The target is a winged helix-turn-helix transcriptional regulator from Micrococcales.

Target sequence: MVQLAESDGPTAFDAFSAMCPSQSVLRDLTGRWVPLVMIALDDGSTRFGEIHRRIGGSNERMIAQTLRMLEVDGFVERAMDEGRPAYRLTEGGRQVTARYRDLIEALYSHLAVQDTGSEMTRGSAESSSQQVGHPGSVKHPARSRR

Starting minibinder sequence: MTALEYAQAVRANFDPDDPDVQSDLNDVIILMAGGEDEDEMYEALLRIMLESTNPDIRAEGEERLAALRA

Predicted structure:
Amino acid sequence: MVQLAESDGPTAFDAFSAMCPSQSVLRDLTGRWVPLVMIALDDGSTRFGEIHRRIGGSNERMIAQTLRMLEVDGFVERAMDEGRPAYRLTEGGRQVTARYRDLIEALYSHLAVQDTGSEMTRGSAESSSQQVGHPGSVKHPARSRR
Amino acid sequence: MTALEYAQAVRANFDPDDPDVQSDLNDVIILMAGGEDEDEMYEALLRIMLESTNPDIRAEGEERLAALRA
């Protein structure tokens, strides 16, 4: 069980309860582009165009919607910098972003284990060479890309 | 003409060297349409116009910015 609702304080949060506001905020945080938008801000991007460009495959409407939602939930703030909109994480946003970096790092480790496991399975089996017959995409000659 | 209508007219002829700047213009227009502070977004629009490759748009942005600061 995740560490929830261990509370001696005046408010106990329980993300498994539909009556708790943390459930709707958690759902907002599962938005498709949320981790990448927050990490871009944490890396120092402040302008909408830079944020959008750094996230391959996104579209402007979805990024704008993501930023507005994060503002409403208190994870992002917008200010004017030299007369133009600039976006930054709040303290709560930085805390959440640190957890997203951990999540992505765990994802990378998981993918690396899958690759190694697939490689070991194929390597031990000239008997099960399903992918190797050619160059794979997870690996195959992508090493020389420019 | 409202600030939003003006911004949309600017976008129709806007041509920046940097596609990030085009996206910044689109963000300002979205913010205007959402009811954000029109005076601040109008100034942001004018500053973005200075980055257009269209000299008429740059000149209009410079003129209007000077008028704001007078």
């Amino acid at each position: 069980m995740v560490q929830l609702a261990e509370s001696d304080g005046p408010t106990a949060f329980d993300a498994f309860s539909a009556m708790c506001p943390s459930q709707s905020v958690l759902r907002d945080l599962t938005g498709r582009w949320v981790p990448l938008v927050m990490i871009a801000l944490d890396d120092g991007s402040t302008r909408f165009g830079e944020i959008h460009r750094r996230i391959g495959g996104s579209n402007e409407r979805m990024i704008a919607q993501t930023l507005r939602m994060l503002e409403v939930d208190g994870f992002v703030e917008r200010a004017m910098d030299e007369g133009r909109p600039a976006y930054r994480l709040t303290e709560g946003g930085r805390q959440v972003t640190a957890r997203y970096r951990d999540l992505i790092e765990a994802l990378y480790s998981h993918l690396a284990v899958q690759d190694t496991g697939s490689e070991m399975t194929r390597g031990s089996a000239e008997s099960s060479s399903q992918q190797v017959g050619h160059p794979g995409s997870v690996k195959h000659p992508a090493r020389s890309r420019r | 003409m409202t600030a939003l209508e003006y911004a949309q007219a600017v976008r129709a002829n806007f041509d920046p060297d940097d596609p990030d700047v085009q996206s910044d213009l689109n963000d300002v227009i979205i913010l205007m349409a959402g009811g954000e502070d029109e005076d601040e977004m109008y100034e942001a629009l004018l500053r973005i116009m200075l980055e257009s490759t269209n000299p008429d748009i740059r000149a209009e942005g410079e003129e209007r910015l000077a008028a704001l600061r007078a």

Nothing here rests on a binding measurement: every structure and every outcome is a computed prediction.

The first variant combines the binder swaps D24E and L31A, and is predicted to be severely damaging. In the starting design, D24 on helix 2 hydrogen-bonds to the backbone of target G49 and forms a salt bridge with target R84, while binder L31 rests against target R78 and P85. The variant cannot be placed reliably on the target. Glutamate keeps the charge but moves it outward, and alanine gives up nonpolar surface, so either swap could be responsible. The starting design remains the parent sequence, the best design so far and the basis for the next variant.

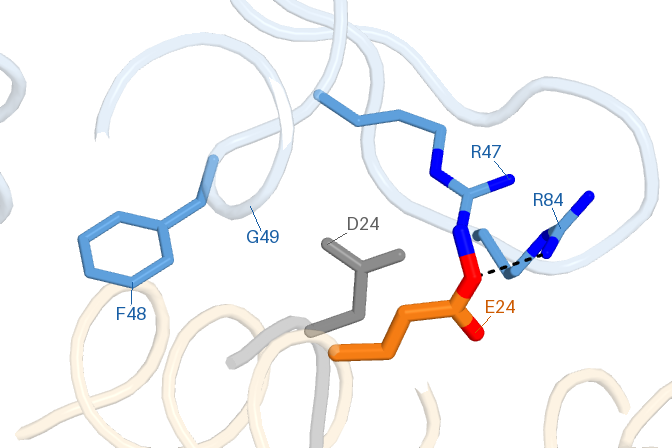
The D24E swap, with the old side chain in gray, the new one in orange, and target R47, F48, G49 and R84 in blue. Throughout, dashed lines are the polar contacts of just the one model drawn; the text counts only contacts that most of the models share.

I48Q, alone on binder helix 3, is computed to be strongly unfavorable. The isoleucine lies against target R84, and with glutamine no dependable complex emerges. Arginine has a hydrocarbon stem beneath its charged tip, which probably suits a nonpolar neighbor better than an amide.

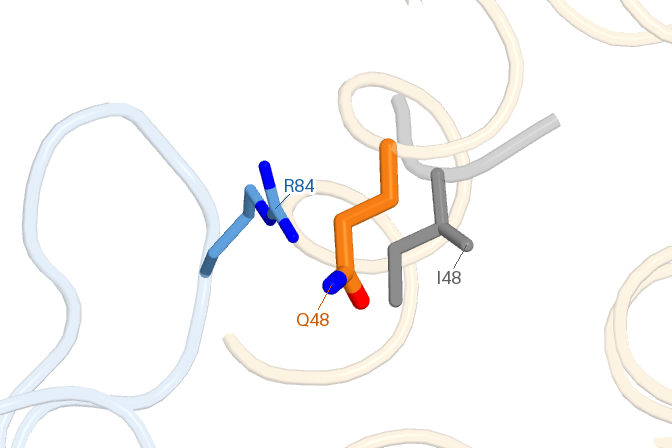
I48Q beside target R84, with the variant laid onto the parent's pose.

Together, D20T, D24L, D27E and E43N are predicted to be highly damaging. In the parent sequence, D20 pairs with target R53, D24 pairs with target R84, and D27 touches target F48 and hydrogen-bonds to target Y87. Binder E43 only grazes target G83. The variant's placement is uncertain. Removing the acids that face the arginines is a plausible cause, although no swap can be judged separately.

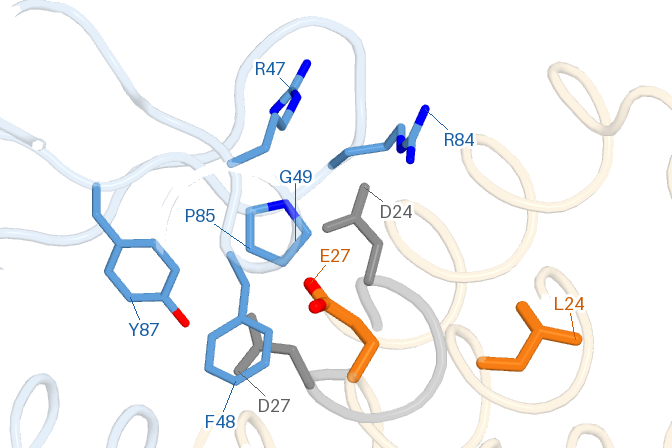
D27E and D24L overlaid on the parent's pose, near target F48, G49, R84 and Y87.

The single swap D24S is computed to be very unfavorable. Serine can still form hydrogen bonds, but it is uncharged and shorter than aspartate, and the model finds no convincing pose for this variant. Polarity alone seems insufficient to link the target's G49 backbone with its R84 side chain.

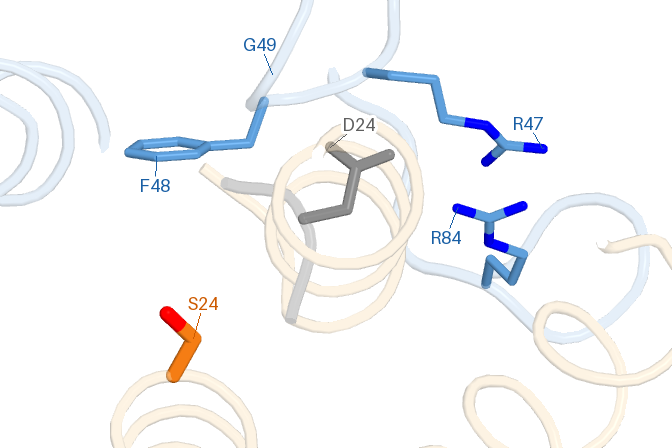
D24S superimposed on the parent's pose, among target R47, F48, G49 and R84.

A variant with I30L and E51K is predicted to be damaging. Binder I30 sits against target A64 and binder E51 forms a salt bridge with target R84, whereas the new contacts are too uncertain to read. Lysine would put a positive charge near that arginine, and leucine moves the branch point of the side chain facing the alanine. Either may contribute.

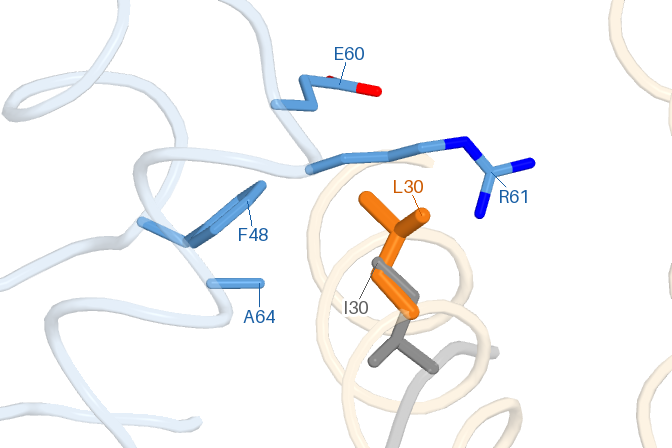
I30L with target F48, E60, R61 and A64.

The combination of D24E, N26T, D27P and A44V is computed to be unfavorable. Besides altering D24, it replaces the binder's hydrogen-bond partners for target E60 (N26) and target Y87 (D27), and enlarges A44, which lightly brushes the target around P85. No trustworthy pose results. Proline lacks the backbone NH that a helix needs, making it one suspect among several.

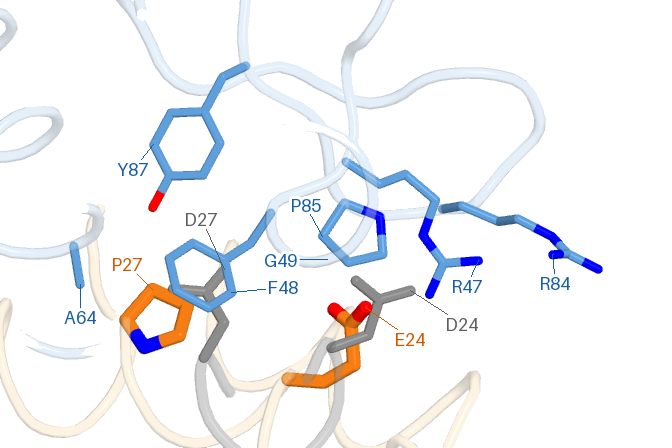
D27P and D24E near target F48, G49, R84 and Y87.

D24E, E36I, E43T and I48F are jointly predicted to be severely damaging. E36I removes the charge that ties a binder loop to target R78, while D24E and I48F reshape side chains that meet target R84. The binder has no well-defined position afterward, so disruption around these arginines is only an inference.

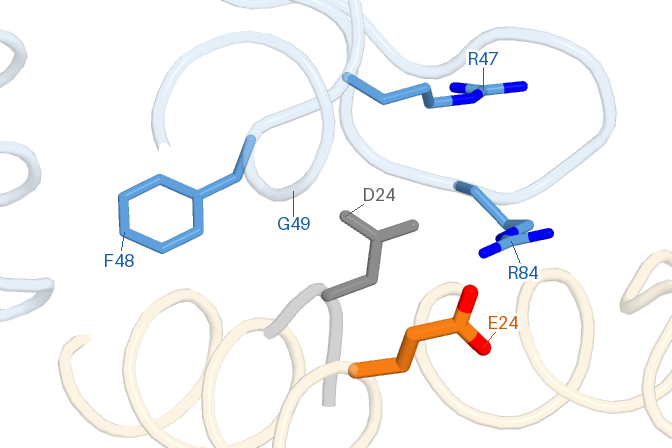
D24E laid onto the parent's pose, with target R47, F48, G49 and R84.

L31M by itself is predicted to be advantageous. Methionine lies against target R78 and P85, just as leucine does, and binder D27 stops packing against target Y87 while keeping its hydrogen bond. The contacts do not explain the gain, though a flexible, unbranched chain may fit this surface more easily. M31 is carried into the parent sequence.

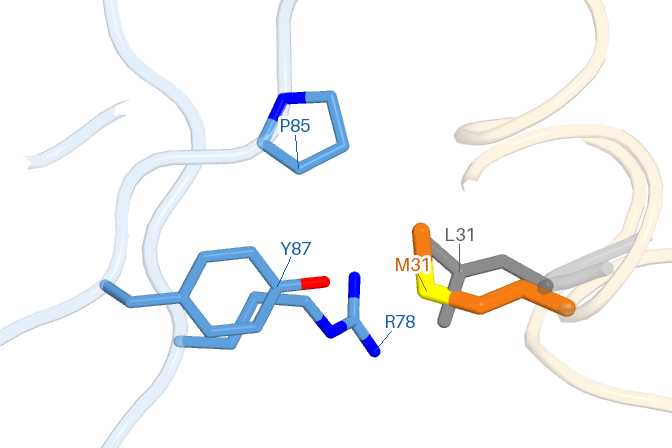
L31M next to target R78, P85 and Y87.

On this new background, D24M is computed to be strongly unfavorable. The aspartate here hydrogen-bonds to the backbone of target F48 and G49 and pairs with target R84. Methionine is poorly equipped for either role, and the variant has no reliable pose. Taken with D24S, this suggests that the site needs the carboxylate itself.

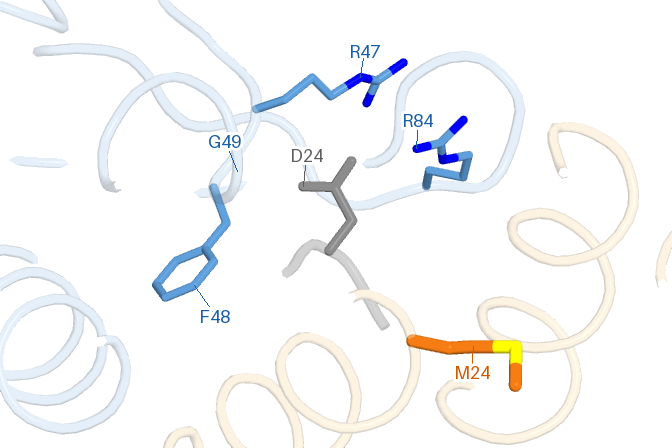
D24M overlaid on the parent's pose, beside target R47, F48, G49 and R84.

The swap N26Q is predicted to be highly damaging. Binder N26 rests against target E60 and hydrogen-bonds to it. Glutamine offers the same amide on a chain one carbon longer, yet the complex becomes uncertain. The contact probably depends on reach, a reminder that similar chemistry does not guarantee similar geometry.

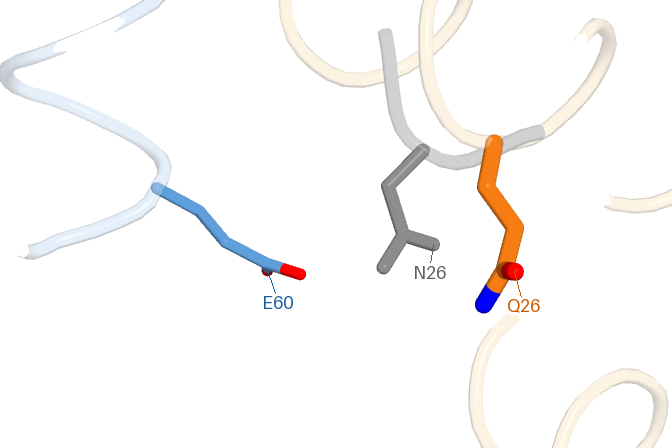
N26Q and target E60.

A variant carrying D27G, E36W, A44I and I48V is computed to be unfavorable. Binder W36 trades the salt bridge with target R78 for broad packing across target L67, R68, E71, R78 and Y87, and I44 meets target P85. However, G27 loses the hydrogen bond to target Y87, and V48 no longer holds against target R84. The whole binder shifts, with D24 pairing with target R47 in place of R84. The new packing apparently fails to repay what is lost, and the parent sequence stays.

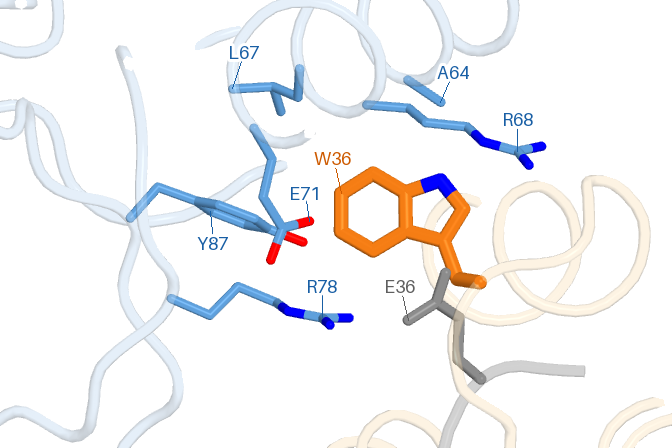
E36W among target A64, L67, R68, E71, R78 and Y87.

Pairing the binder swaps E36I and R47W is predicted to be very damaging. In the parent sequence, E36 forms a salt bridge with target R78, and binder R47 lies along target G83 and R84. The model cannot settle on a placement for the variant. The lost charge pair, a bulky ring beside the target loop, or both could account for this.

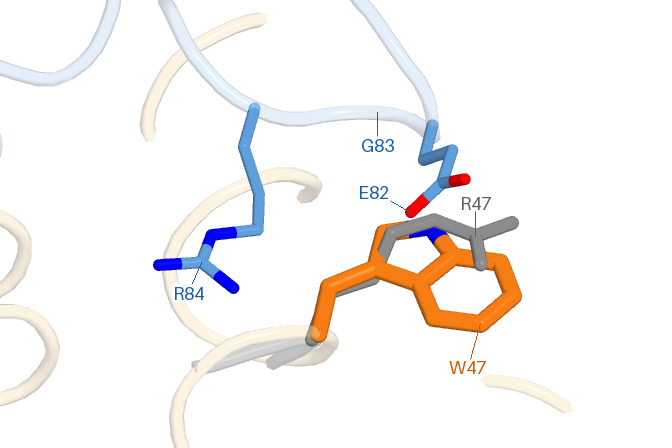
Binder R47W laid onto the parent's pose, near target E82, G83 and R84.

I30L, E36P, E43I and I48Q together are computed to be strongly unfavorable. The original residues touch target A64, R78, G83 (faintly) and R84, respectively, and their replacements give no credible complex. Because I48Q is harmful alone in the starting design, it may be enough here, leaving little to learn about the others.

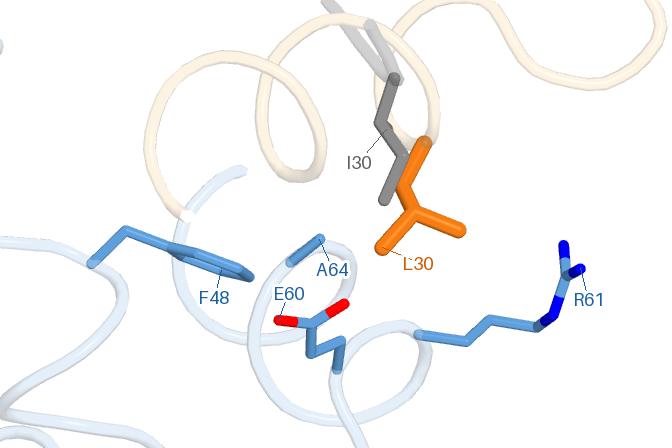
I30L in the vicinity of target F48, E60, R61 and A64.

D27F with A44V is predicted to be damaging. Binder F27 spreads over target F48, A64, P85 and Y87 but cannot keep the hydrogen bond to the tyrosine, while V44 turns a light touch into packing against target M80 and P85. Further along the binder, D20 stops packing against target G49 and R53, and D24 loses its bond to the G49 backbone. Added bulk may be easing that end of helix 2 out of position.

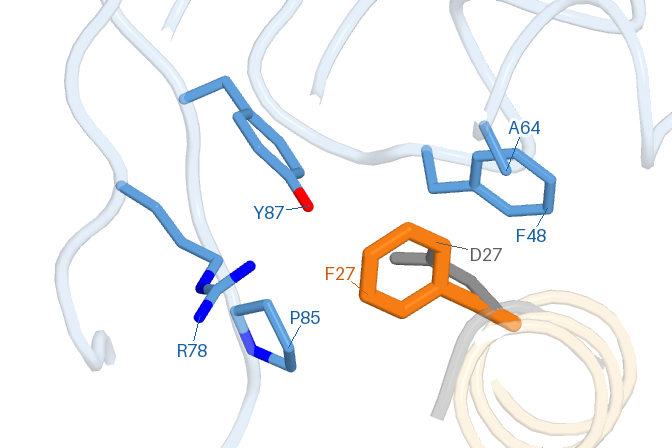
D27F with target F48, A64, R78, P85 and Y87.

D27E with I30M is predicted to be strongly advantageous. Binder E27 keeps the contact with target F48 and the hydrogen bond to target Y87, and now packs against that tyrosine too. Where I30 meets only target A64, M30 also reaches target F48 and E60. On helix 3, A44 gains a backbone-to-backbone hydrogen bond with target G83 and binder R47 bonds to the backbone of target E82, although binder V28 leaves target P85.

Longer, flexible side chains seem to fill the space around target F48 without sacrificing the polar link to Y87. Neither swap is tested alone, so the credit belongs to the pair, and both enter the parent sequence.

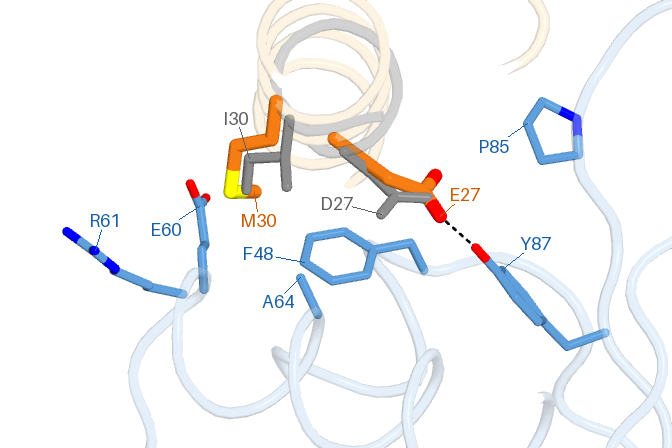
D27E and I30M facing target F48, E60, A64 and Y87.

The binder swaps A9Q, M30I, M31L and R47N are computed to be unfavorable as a group. Position 9 makes no lasting target contact in either form. I30 retreats to target A64 alone, and L31 only skims target R78, against which M31 packs. N47 hydrogen-bonds to the target backbone at G83 instead of E82, and binder A44 loses its own bond to G83. Reduced packing at position 30 is a reasonable, unproven explanation.

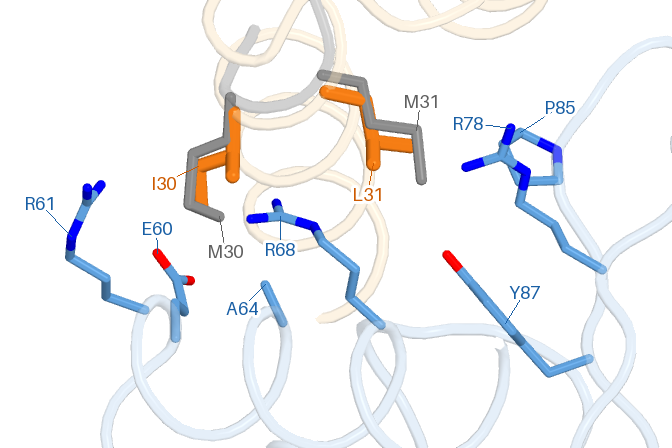
M30I and M31L near target E60, A64, R78, P85 and Y87.

A variant with M31L, M32L, G34E and R47N is computed to be favorable. Here L31 maintains the packing against target R78. Position 32 has no steady contact before or after, and E34 comes just within touch of target R68. N47 again bonds to the backbone of target G83 and lies against target R84, and the A44 backbone bond again disappears.

Since M31L and R47N also occur in the preceding variant, the difference lies with the other positions. Keeping M30 may matter, as may replacing a helical glycine with an acid near an arginine. All four swaps pass into the parent sequence.

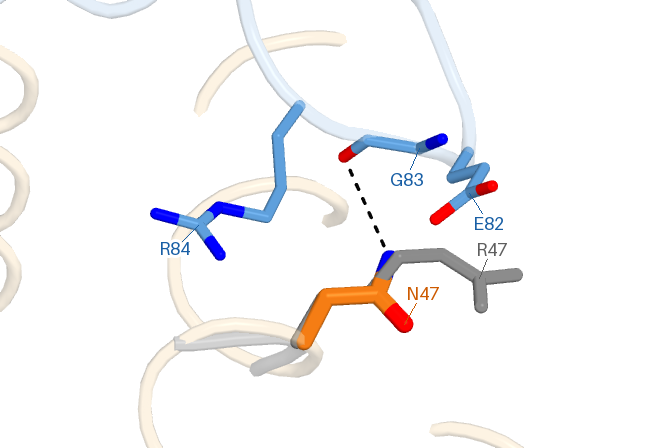
Binder R47N alongside target E82, G83 and R84.

D20W alone is predicted to be severely damaging. Tryptophan still covers target G49 and R53 and adds target H52, but the salt bridge with R53 is gone. Binder S23 and E27 gain contacts, while binder D37 loses a salt bridge with target R78. Charge pairing appears to be worth more here than extra contact surface.

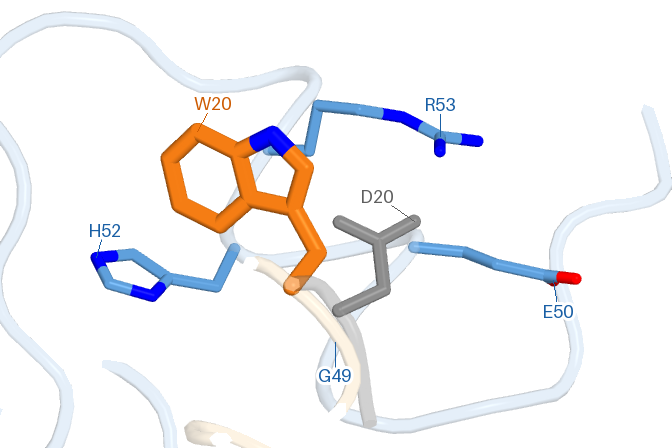
D20W with target G49, E50, H52 and R53.

D37V, in the binder loop between helices 2 and 3, is computed to be highly unfavorable. Valine cannot reproduce the aspartate's salt bridge with target R78, and the variant lacks a dependable pose. The missing charge is the simplest explanation, though a branched residue might also alter the loop's shape.

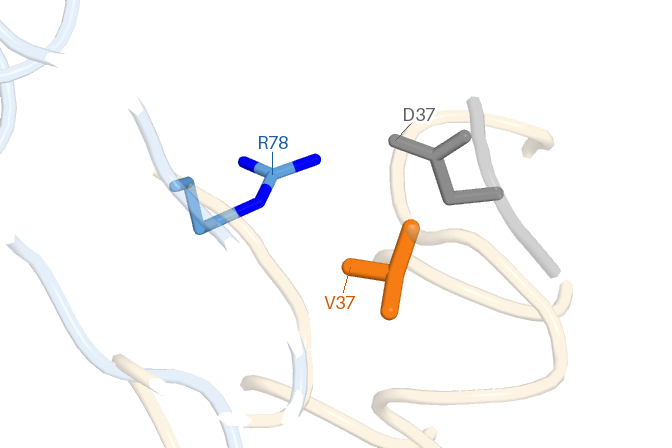
D37V superimposed on the parent's pose, beside target R78.

The best design overall is therefore the variant made with M31L, M32L, G34E and R47N. It differs from the start by D27E, I30M, M32L, G34E and R47N, position 31 having returned to leucine. It is computed to be far more favorable than the starting design, and its interface is modelled with confidence.

Final binder sequence: MTALEYAQAVRANFDPDDPDVQSDLNEVIMLLAEGEDEDEMYEALLNIMLESTNPDIRAEGEERLAALRA

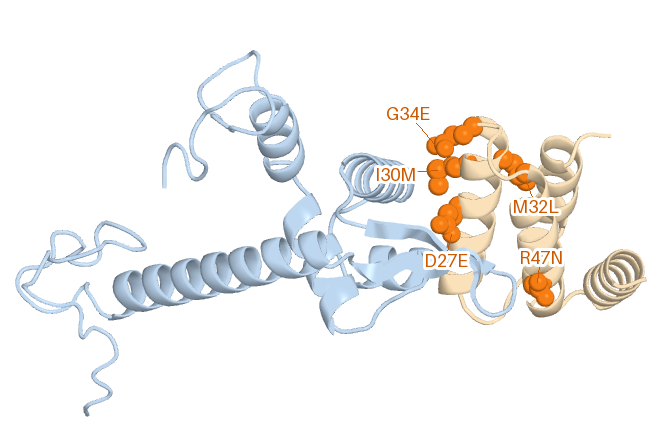
The whole final complex, with the target in pale blue, the binder in pale orange, and side chains that differ from the start as orange spheres.

The predictions favor a binder that meets this target's arginines with well-placed acids: D20 for target R53, D24 for target R84 and the G49 backbone, and D37 for target R78. Single swaps support each of these. Binder E36, which pairs with target R68 in the final design, fits the pattern, though it is only ever changed alongside other residues.

Around target F48, E60, A64 and Y87, they favor a short amide at binder position 26, together with glutamate at 27 and methionine at 30. Binder S23, never varied, also hydrogen-bonds to target E60. Position 31 suits leucine or methionine against target R78, depending on the background. Along the target's M80 to P85 stretch, the favored binder packs with E40, M41 and A44, offers a hydrogen-bond donor at 47, and keeps nonpolar I48 against target R84.

The predictions argue against removing the acids at binder positions 20, 24 and 37, lengthening N26, or putting a polar amide at 48. They also give no support to trading a salt bridge or hydrogen bond for a large aromatic side chain, even when the ring touches more of the target.